# A minibinder against an archaeal reactive intermediate/imine deaminase

Target, a reactive intermediate/imine deaminase from Archaea (possibly one domain of it): MFEKRAVDLGGLRLAPYSPCITVGNHIWVAGQIGTDGGDSLKEQTSTALQKIDDLLSEAGSSKSDLVKVTVLLVDMSDFSEFNSIYGSWLEGTVLPARAAYAVKELPGGAKVEIVAEAFLGSGKR

Starting binder: GRVVVTPKVKNPKWIILALINAYINLYLLRRLEAAQRAAGDEEEAARTRRKIGRTEARIARSLSNFDIRVE

Predicted complex (target, then binder):
Amino acid sequence: MFEKRAVDLGGLRLAPYSPCITVGNHIWVAGQIGTDGGDSLKEQTSTALQKIDDLLSEAGSSKSDLVKVTVLLVDMSDFSEFNSIYGSWLEGTVLPARAAYAVKELPGGAKVEIVAEAFLGSGKR
Amino acid sequence: GRVVVTPKVKNPKWIILALINAYINLYLLRRLEAAQRAAGDEEEAARTRRKIGRTEARIARSLSNFDIRVE
């Protein structure tokens, strides 16, 4: 009974994936990078998180509904700075489950990629 | 004067490709909004307008990776 629906921010699709998928109340956000935000970890993290905000909003959800986040870093020495930005971004929420680990490289030479899952309405009381 | 563009980032090629894609998306979204308004689909047109705004903001952010001067 639950149709798989693609969610995007519009425009031309240039790669074989959906930026966001919903099935019922479940939401999967494809991995987001922030290279268009700049070279620094801070700029890239903030940009990737903004993209997640936009996709969740388009799906009728918000970051308070996040249940699982996976963080891919090229350099684990960036983890402390990532945590600071990430923690501020989720302030006031019940924090989602998380995995964080190192990878050899990321698309576009990104320093960070963030994969997210949400359950619609789960952050409301 | 002429326009001089200097990247502030190590790997500007990926940002330039993202900008090209964003401008294509913006053009298509503007065409879609116009069609929706002509059809009287004001609710859908408003949704498309929000996507346009997000795309414009992303373009502005991407362009900030370049120094643009007139000499």

All structures and binding effects here are model predictions, and experiments might show something different.

## The binder's two helices and the loop before them

The first variant puts lysine in place of Arg61, in the binder's second helix, and predicted affinity is essentially unchanged. Arginine lies against target Gly37, hydrogen-bonds to its backbone and forms a salt bridge with target Glu43. Lysine keeps only the packing, and binder Asn21 also loses touch with target Leu14, so these contacts seem dispensable here. The starting design remains the template, the best design so far, on which each new variant is built.

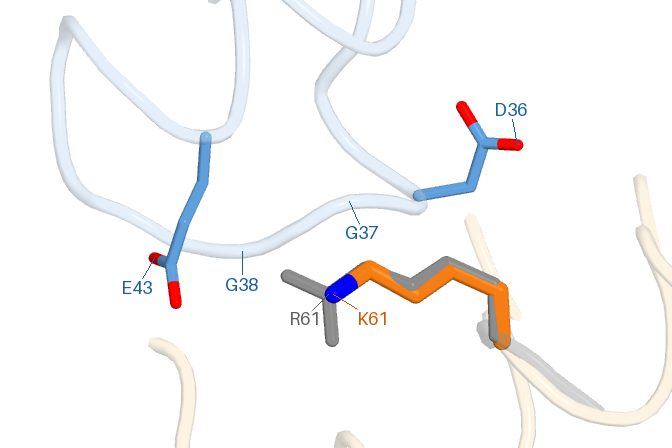
Lysine (new side chain, orange) in place of binder Arg61 (old side chain, gray), with target Asp36, Gly37, Gly38 and Glu43 in blue. Throughout, dashed lines are the polar contacts of just the one model drawn; the text counts only contacts that most of the models share.

With leucine in place of Ile24, in the first helix, predicted affinity decreases. Isoleucine rests against Leu12 in a target loop. The variant yields no reliable pose, so it is unclear why such a similar side chain fares worse.

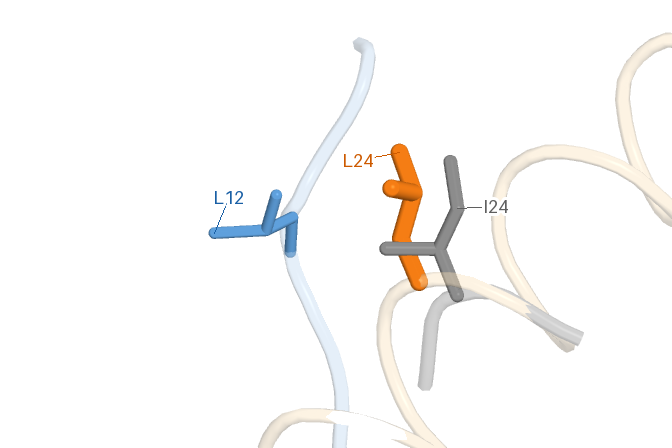
Leucine in place of binder Ile24, with target Leu12.

Isoleucine in place of Lys51, in the second helix, is inferior by the score. The lysine lies against target Glu58 and pairs with its charge, which a hydrocarbon side chain cannot do. That is a plausible cause, though the variant cannot be placed on the target with confidence.

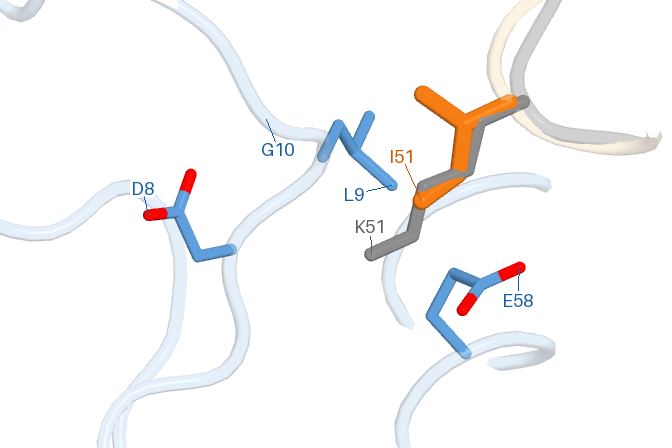
Isoleucine in place of binder Lys51, with target Asp8, Leu9, Gly10 and Glu58.

Predicted affinity decreases sharply with aspartate in place of the same Lys51. Again there is no dependable pose. Reversing the charge near target Glu58 would turn attraction into repulsion, which may be why this costs more than removing it.

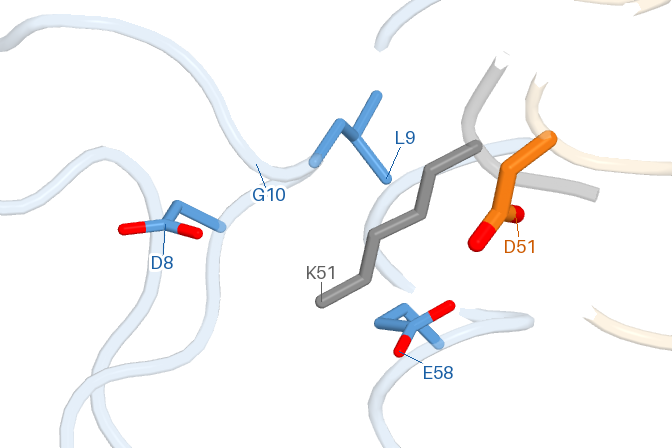
Aspartate in place of binder Lys51, with target Asp8, Leu9, Gly10 and Glu58.

Threonine in place of Val9, in the loop before the binder's first helix, is inferior by the score. Valine sits against target Gly38 and Asp39. Threonine has nearly the same shape but trades a methyl for a hydroxyl, so the spot may prefer a nonpolar group, although the variant's pose is too uncertain to confirm this.

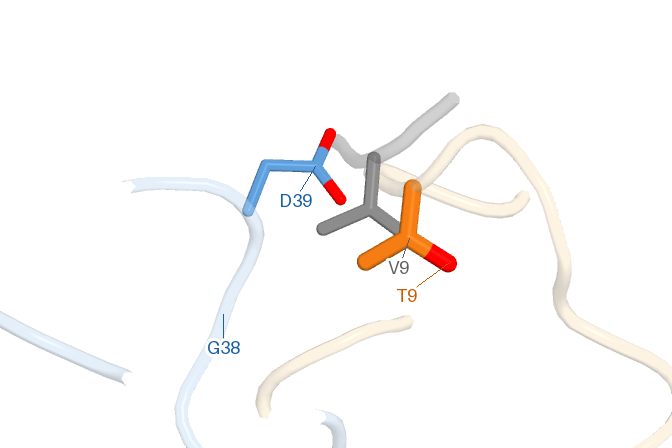
Threonine in place of binder Val9, with target Gly38 and Asp39.

## Facing the target's helices and the Gly108 loop

With tyrosine in place of Arg54, in the second helix, predicted affinity increases greatly. Arginine forms salt bridges with target Asp54 and Glu58. Tyrosine lies against both, hydrogen-bonds to Glu58 and also reaches target Leu9, so its ring and hydroxyl seem to suit a patch that is partly greasy and partly acidic.

The neighbors rearrange as well. Binder Lys51 moves its salt bridge from target Glu58 to Asp8, binder Arg50 takes up Glu58, and binder Arg58 gives up target Asp54. In the first helix, Asn25 now touches target Leu12. The gain may come from this whole arrangement, and the variant becomes the template.

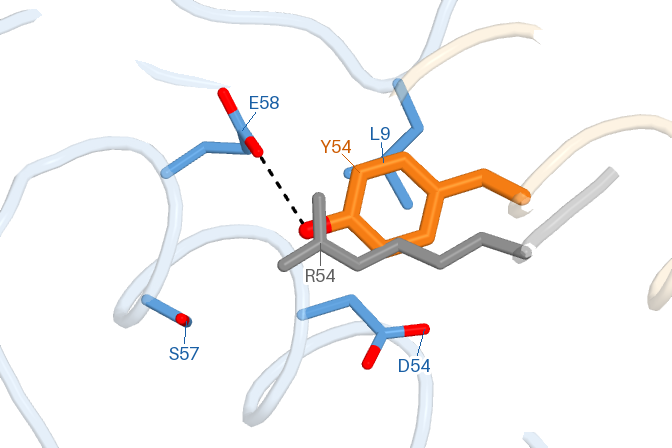
Tyrosine in place of binder Arg54, with target Leu9, Asp54, Ser57 and Glu58.

Threonine in place of Trp14, in the first helix, decreases predicted affinity. The broad indole ring rests on target Gly108, whereas threonine only grazes target Thr35. Binder Asn25 also loses its packing on target Leu12, and binder Arg61 its contacts with target Asp36 and Thr47, suggesting that the large ring helps seat the whole binder.

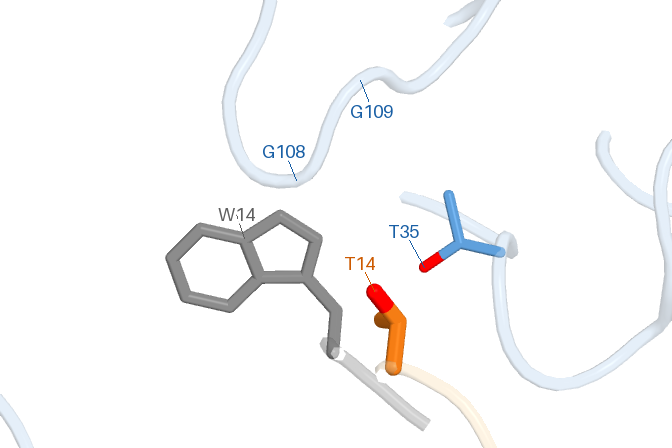
Threonine in place of binder Trp14, with target Thr35, Gly108 and Gly109.

A variant with leucine in place of Arg61 is inferior by the score. In this template, arginine lies along target Asp36, Gly37 and Thr47 and forms a salt bridge with Asp36, though it is close to the like charge of target Lys51. Leucine touches the same three residues and avoids that repulsion, and binder Lys10, Ile15 and Arg58 gain packing. Apparently these changes do not make up for the lost salt bridge.

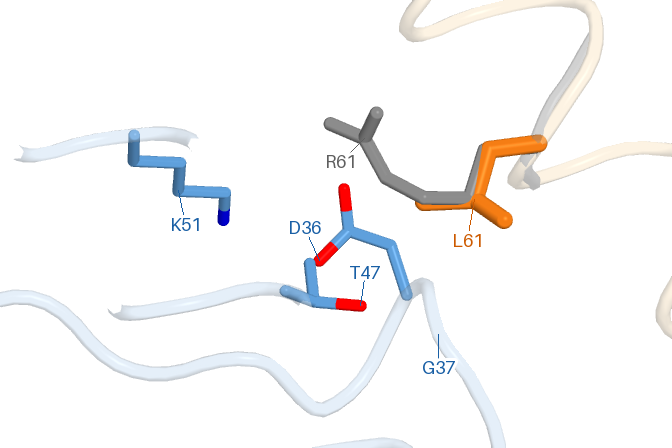
Leucine in place of binder Arg61, with target Asp36, Gly37, Thr47 and Lys51.

## Around the target loop from Asp8 to Leu12, and the Asp36 patch

Histidine in place of Ile24 leaves predicted affinity about level. The ring rests on target Leu12 as isoleucine does, and binder Arg61 is no longer close to target Lys51. Position 24 thus tolerates a more polar residue, so simple hydrophobicity does not explain leucine's earlier loss. The template keeps isoleucine.

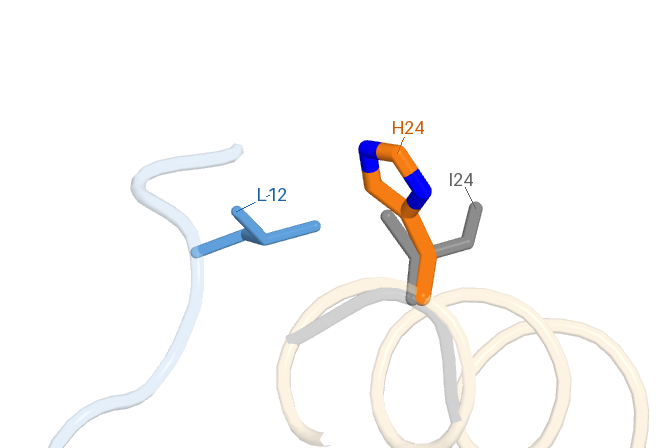
Histidine in place of binder Ile24, with target Leu12.

Predicted affinity increases with serine in place of Asn25, in the first helix. Asparagine touches target Gly11 and Leu12 and hydrogen-bonds to the Leu12 backbone. Serine touches Gly11 and bonds to that residue's backbone instead. Glycine leaves the main chain exposed, and a short hydroxyl side chain probably allows a closer fit against it. Ser25 joins Tyr54 in the template.

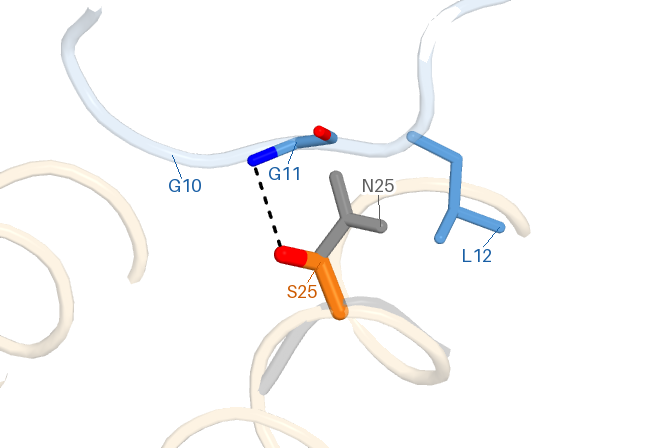
Serine in place of binder Asn25, with target Gly10, Gly11 and Leu12.

On this template, isoleucine in place of Lys51 is far inferior by the score. Lysine now stretches along target Asp8, Leu9 and Gly10 and forms a salt bridge with Asp8. Isoleucine reaches only Leu9, and a new salt bridge from binder Arg47 to target Glu58 does not compensate. Both the length and the charge of lysine appear useful.

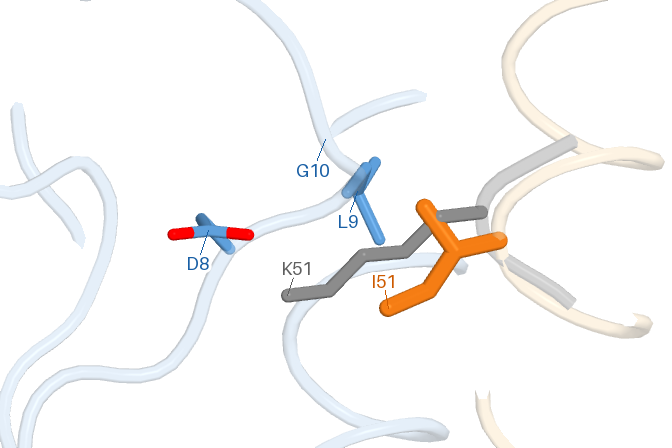
Isoleucine in place of binder Lys51, with target Asp8, Leu9 and Gly10.

Proline in place of Arg58 brings a steep decrease in predicted affinity. Arginine only brushes target Leu9, Gly10, Gly11 and Asp36, so there is little direct contact to lose. No trustworthy pose emerges, but proline lacks the amide hydrogen that a helix needs, and it probably distorts the segment carrying binder Tyr54 and Arg61.

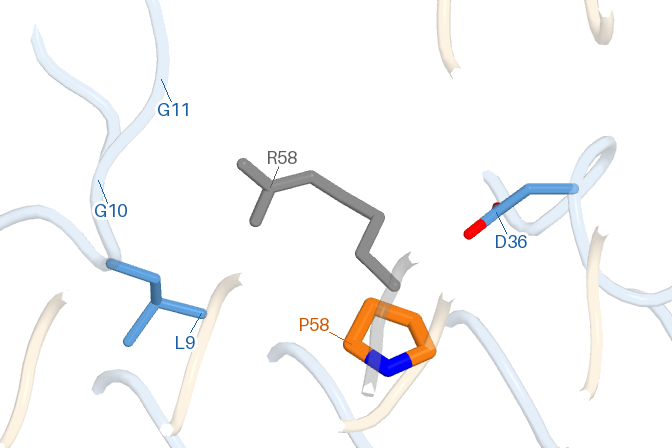
Proline in place of binder Arg58, laid onto the template's pose, with target Leu9, Gly10, Gly11 and Asp36.

With asparagine in place of Arg61, the variant is inferior by the score. The shorter, neutral side chain only skims target Asp36, Gly37 and Thr47, giving up arginine's packing and its salt bridge with Asp36. Binder Ser25 adds a hydrogen bond to the backbone of target Leu12, which seems too little to offset this.

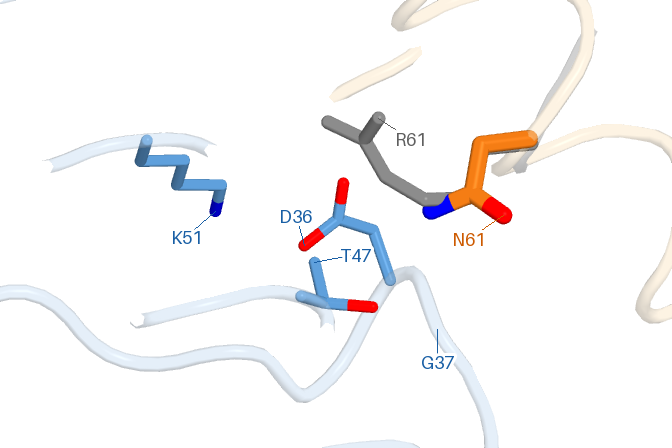
Asparagine in place of binder Arg61, with target Asp36, Gly37, Thr47 and Lys51.

Glutamine in place of Ser25 decreases predicted affinity substantially. It trades serine's contacts with target Gly11 for packing and backbone hydrogen bonds at Gly10 and Leu12, while binder Asn21 loses its own bond to the Leu12 backbone. The longer side chain may push the helix off the loop, at a cost that its hydrogen bonds do not repay.

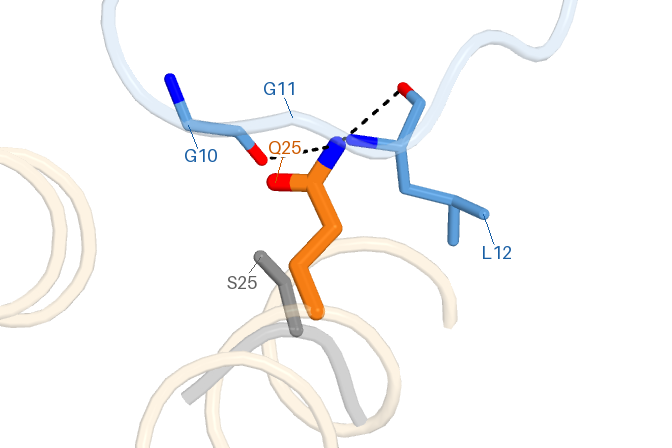
Glutamine in place of binder Ser25, with target Gly10, Gly11 and Leu12.

Lysine in place of Arg58 is on a par with the template by the score. Of arginine's faint contacts, only the one with target Asp36 remains, and binder Ser25 gains a bond to the backbone of target Leu12. This fits the idea that proline's cost comes from the helix backbone. Arg58 stays.

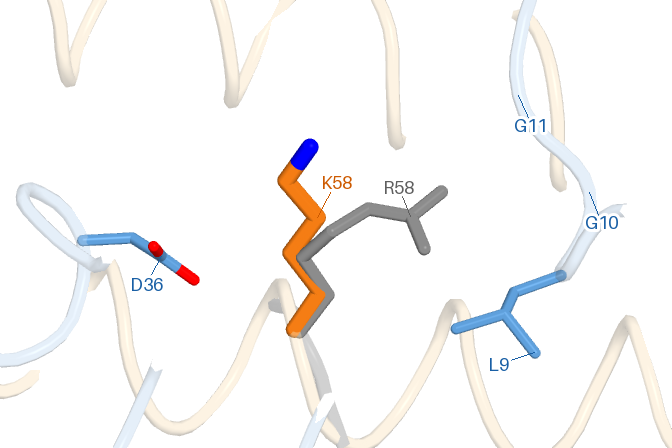
Lysine in place of binder Arg58, with target Leu9, Gly10, Gly11 and Asp36.

## The middle of the first helix and position 61

With glycine in place of Ala18, in the first helix, predicted affinity increases. Neither residue makes a steady contact with the target, and the one gain is a hydrogen bond from binder Asn11 to the backbone of target Gly108. Glycine usually destabilizes a helix, but removing the methyl may let this one settle differently; the contacts do not establish the cause. Gly18 is carried into the template.

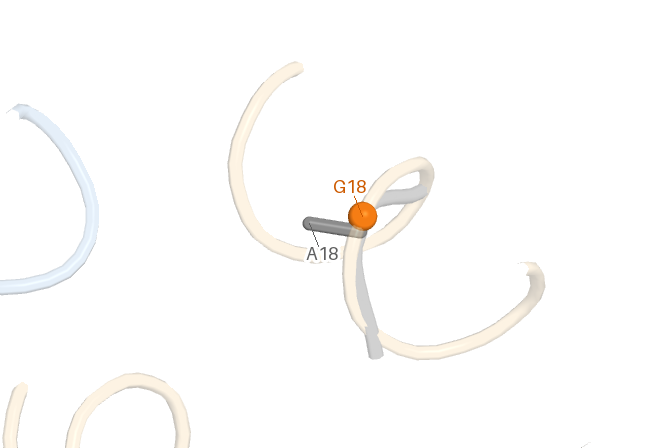
Glycine in place of binder Ala18, with no target residue near enough to be drawn.

Leucine in place of Ser25 is markedly inferior by the score. It touches target Gly10 and Gly11, but its side chain cannot make serine's hydrogen bond. Losses spread along the helix: binder Trp14 leaves target Pro107, binder Ile15 leaves target Thr35, and binder Asn21 loses its bond to target Leu12. As with glutamine, bulk seems to lever the helix away.

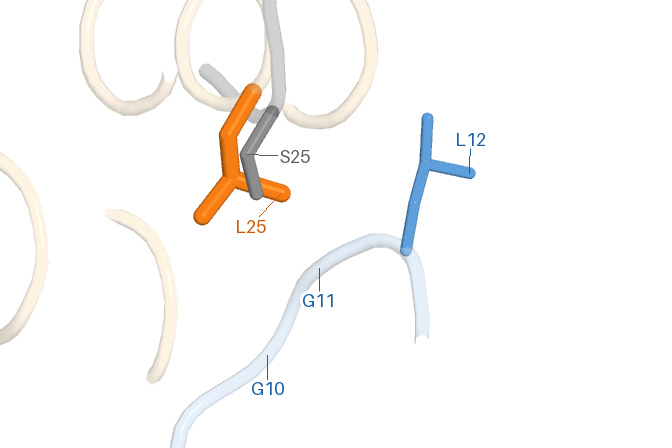
Leucine in place of binder Ser25, with target Gly10, Gly11 and Leu12.

Predicted affinity decreases heavily with serine in place of Arg61. Serine hydrogen-bonds to the backbone of target Asp36, but loses the salt bridge and the packing across Asp36, Gly37 and Thr47. Binder Ser25 also shifts its hydrogen bond from target Gly11 to Leu12. Unlike position 25, this site appears to need reach.

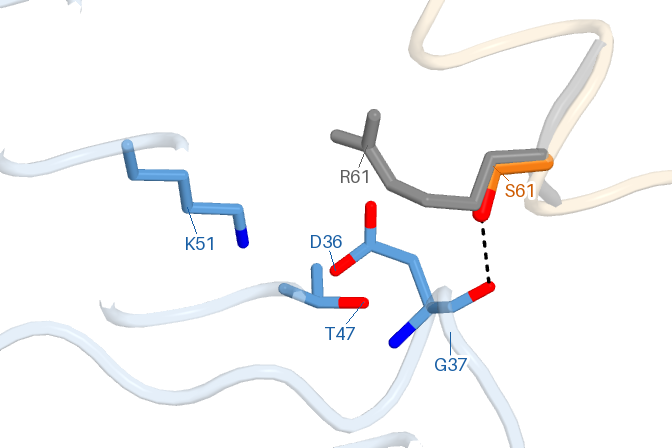
Serine in place of binder Arg61, with target Asp36, Gly37, Thr47 and Lys51.

Lysine in place of Arg61, on the present template, decreases predicted affinity. It keeps the positive charge but touches only target Gly37, with no salt bridge to Asp36, while binder Ile15 gains a contact with that aspartate. The same substitution makes no clear difference in the starting design, where arginine pairs with target Glu43. Arginine's broad guanidinium group seems to matter more once it engages Asp36.

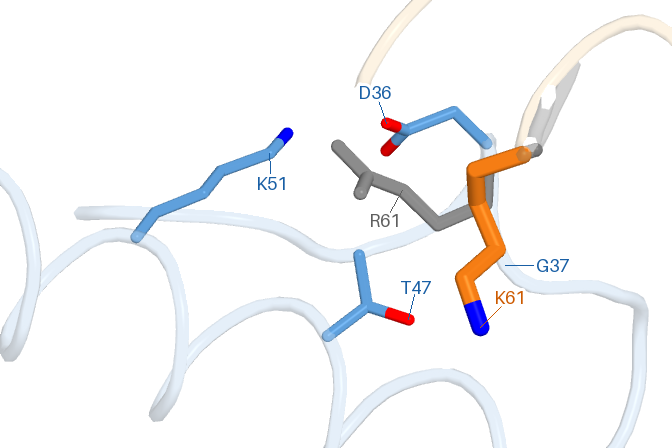
Lysine in place of binder Arg61, with target Asp36, Gly37, Thr47 and Lys51.

## What the predictions favor at this interface

The best design has glycine in place of Ala18, serine in place of Asn25 and tyrosine in place of Arg54. It is far superior to the starting design by the score, and its interface is modelled with confidence.

Final binder: GRVVVTPKVKNPKWIILGLINAYISLYLLRRLEAAQRAAGDEEEAARTRRKIGYTEARIARSLSNFDIRVE

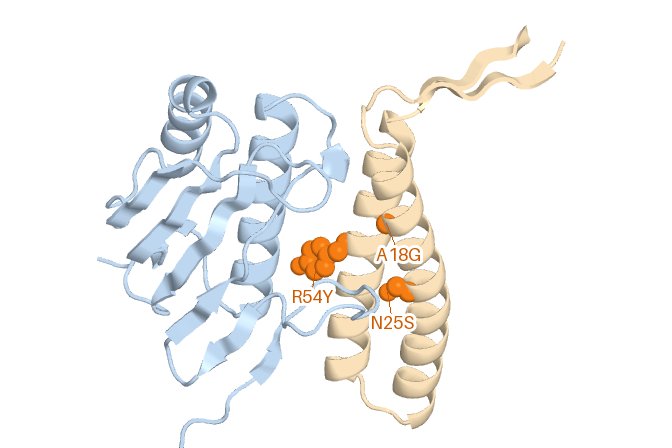
The whole final complex, with the target in pale blue, the binder in pale orange and the side chains that differ from the start as orange spheres.

On the binder's second helix, the predictions favor tyrosine at position 54, covering target Leu9 and hydrogen-bonding to target Glu58. They also favor long, positive side chains on either side of it: Lys51 for target Asp8, and Arg61 for target Asp36, Gly37 and Thr47. Position 58 accepts arginine or lysine.

On the first helix, they favor the large ring of Trp14, which in the final model lies against target Ile33, Pro107 and Gly108 and hydrogen-bonds to Thr35. Small residues do best at two positions: serine at 25, against the backbone of target Gly11, and glycine at 18, for less clear reasons. Isoleucine or histidine at 24 can rest on target Leu12, and valine in the binder's loop at position 9 covers target Gly38 and Asp39.

The predictions argue against bulk at binder position 25, a nonpolar or acidic residue at 51, proline at 58, threonine at 9 or 14, and leucine at 24. Once Arg61 pairs with target Asp36, every replacement tried there lowers predicted affinity, even one that keeps the charge.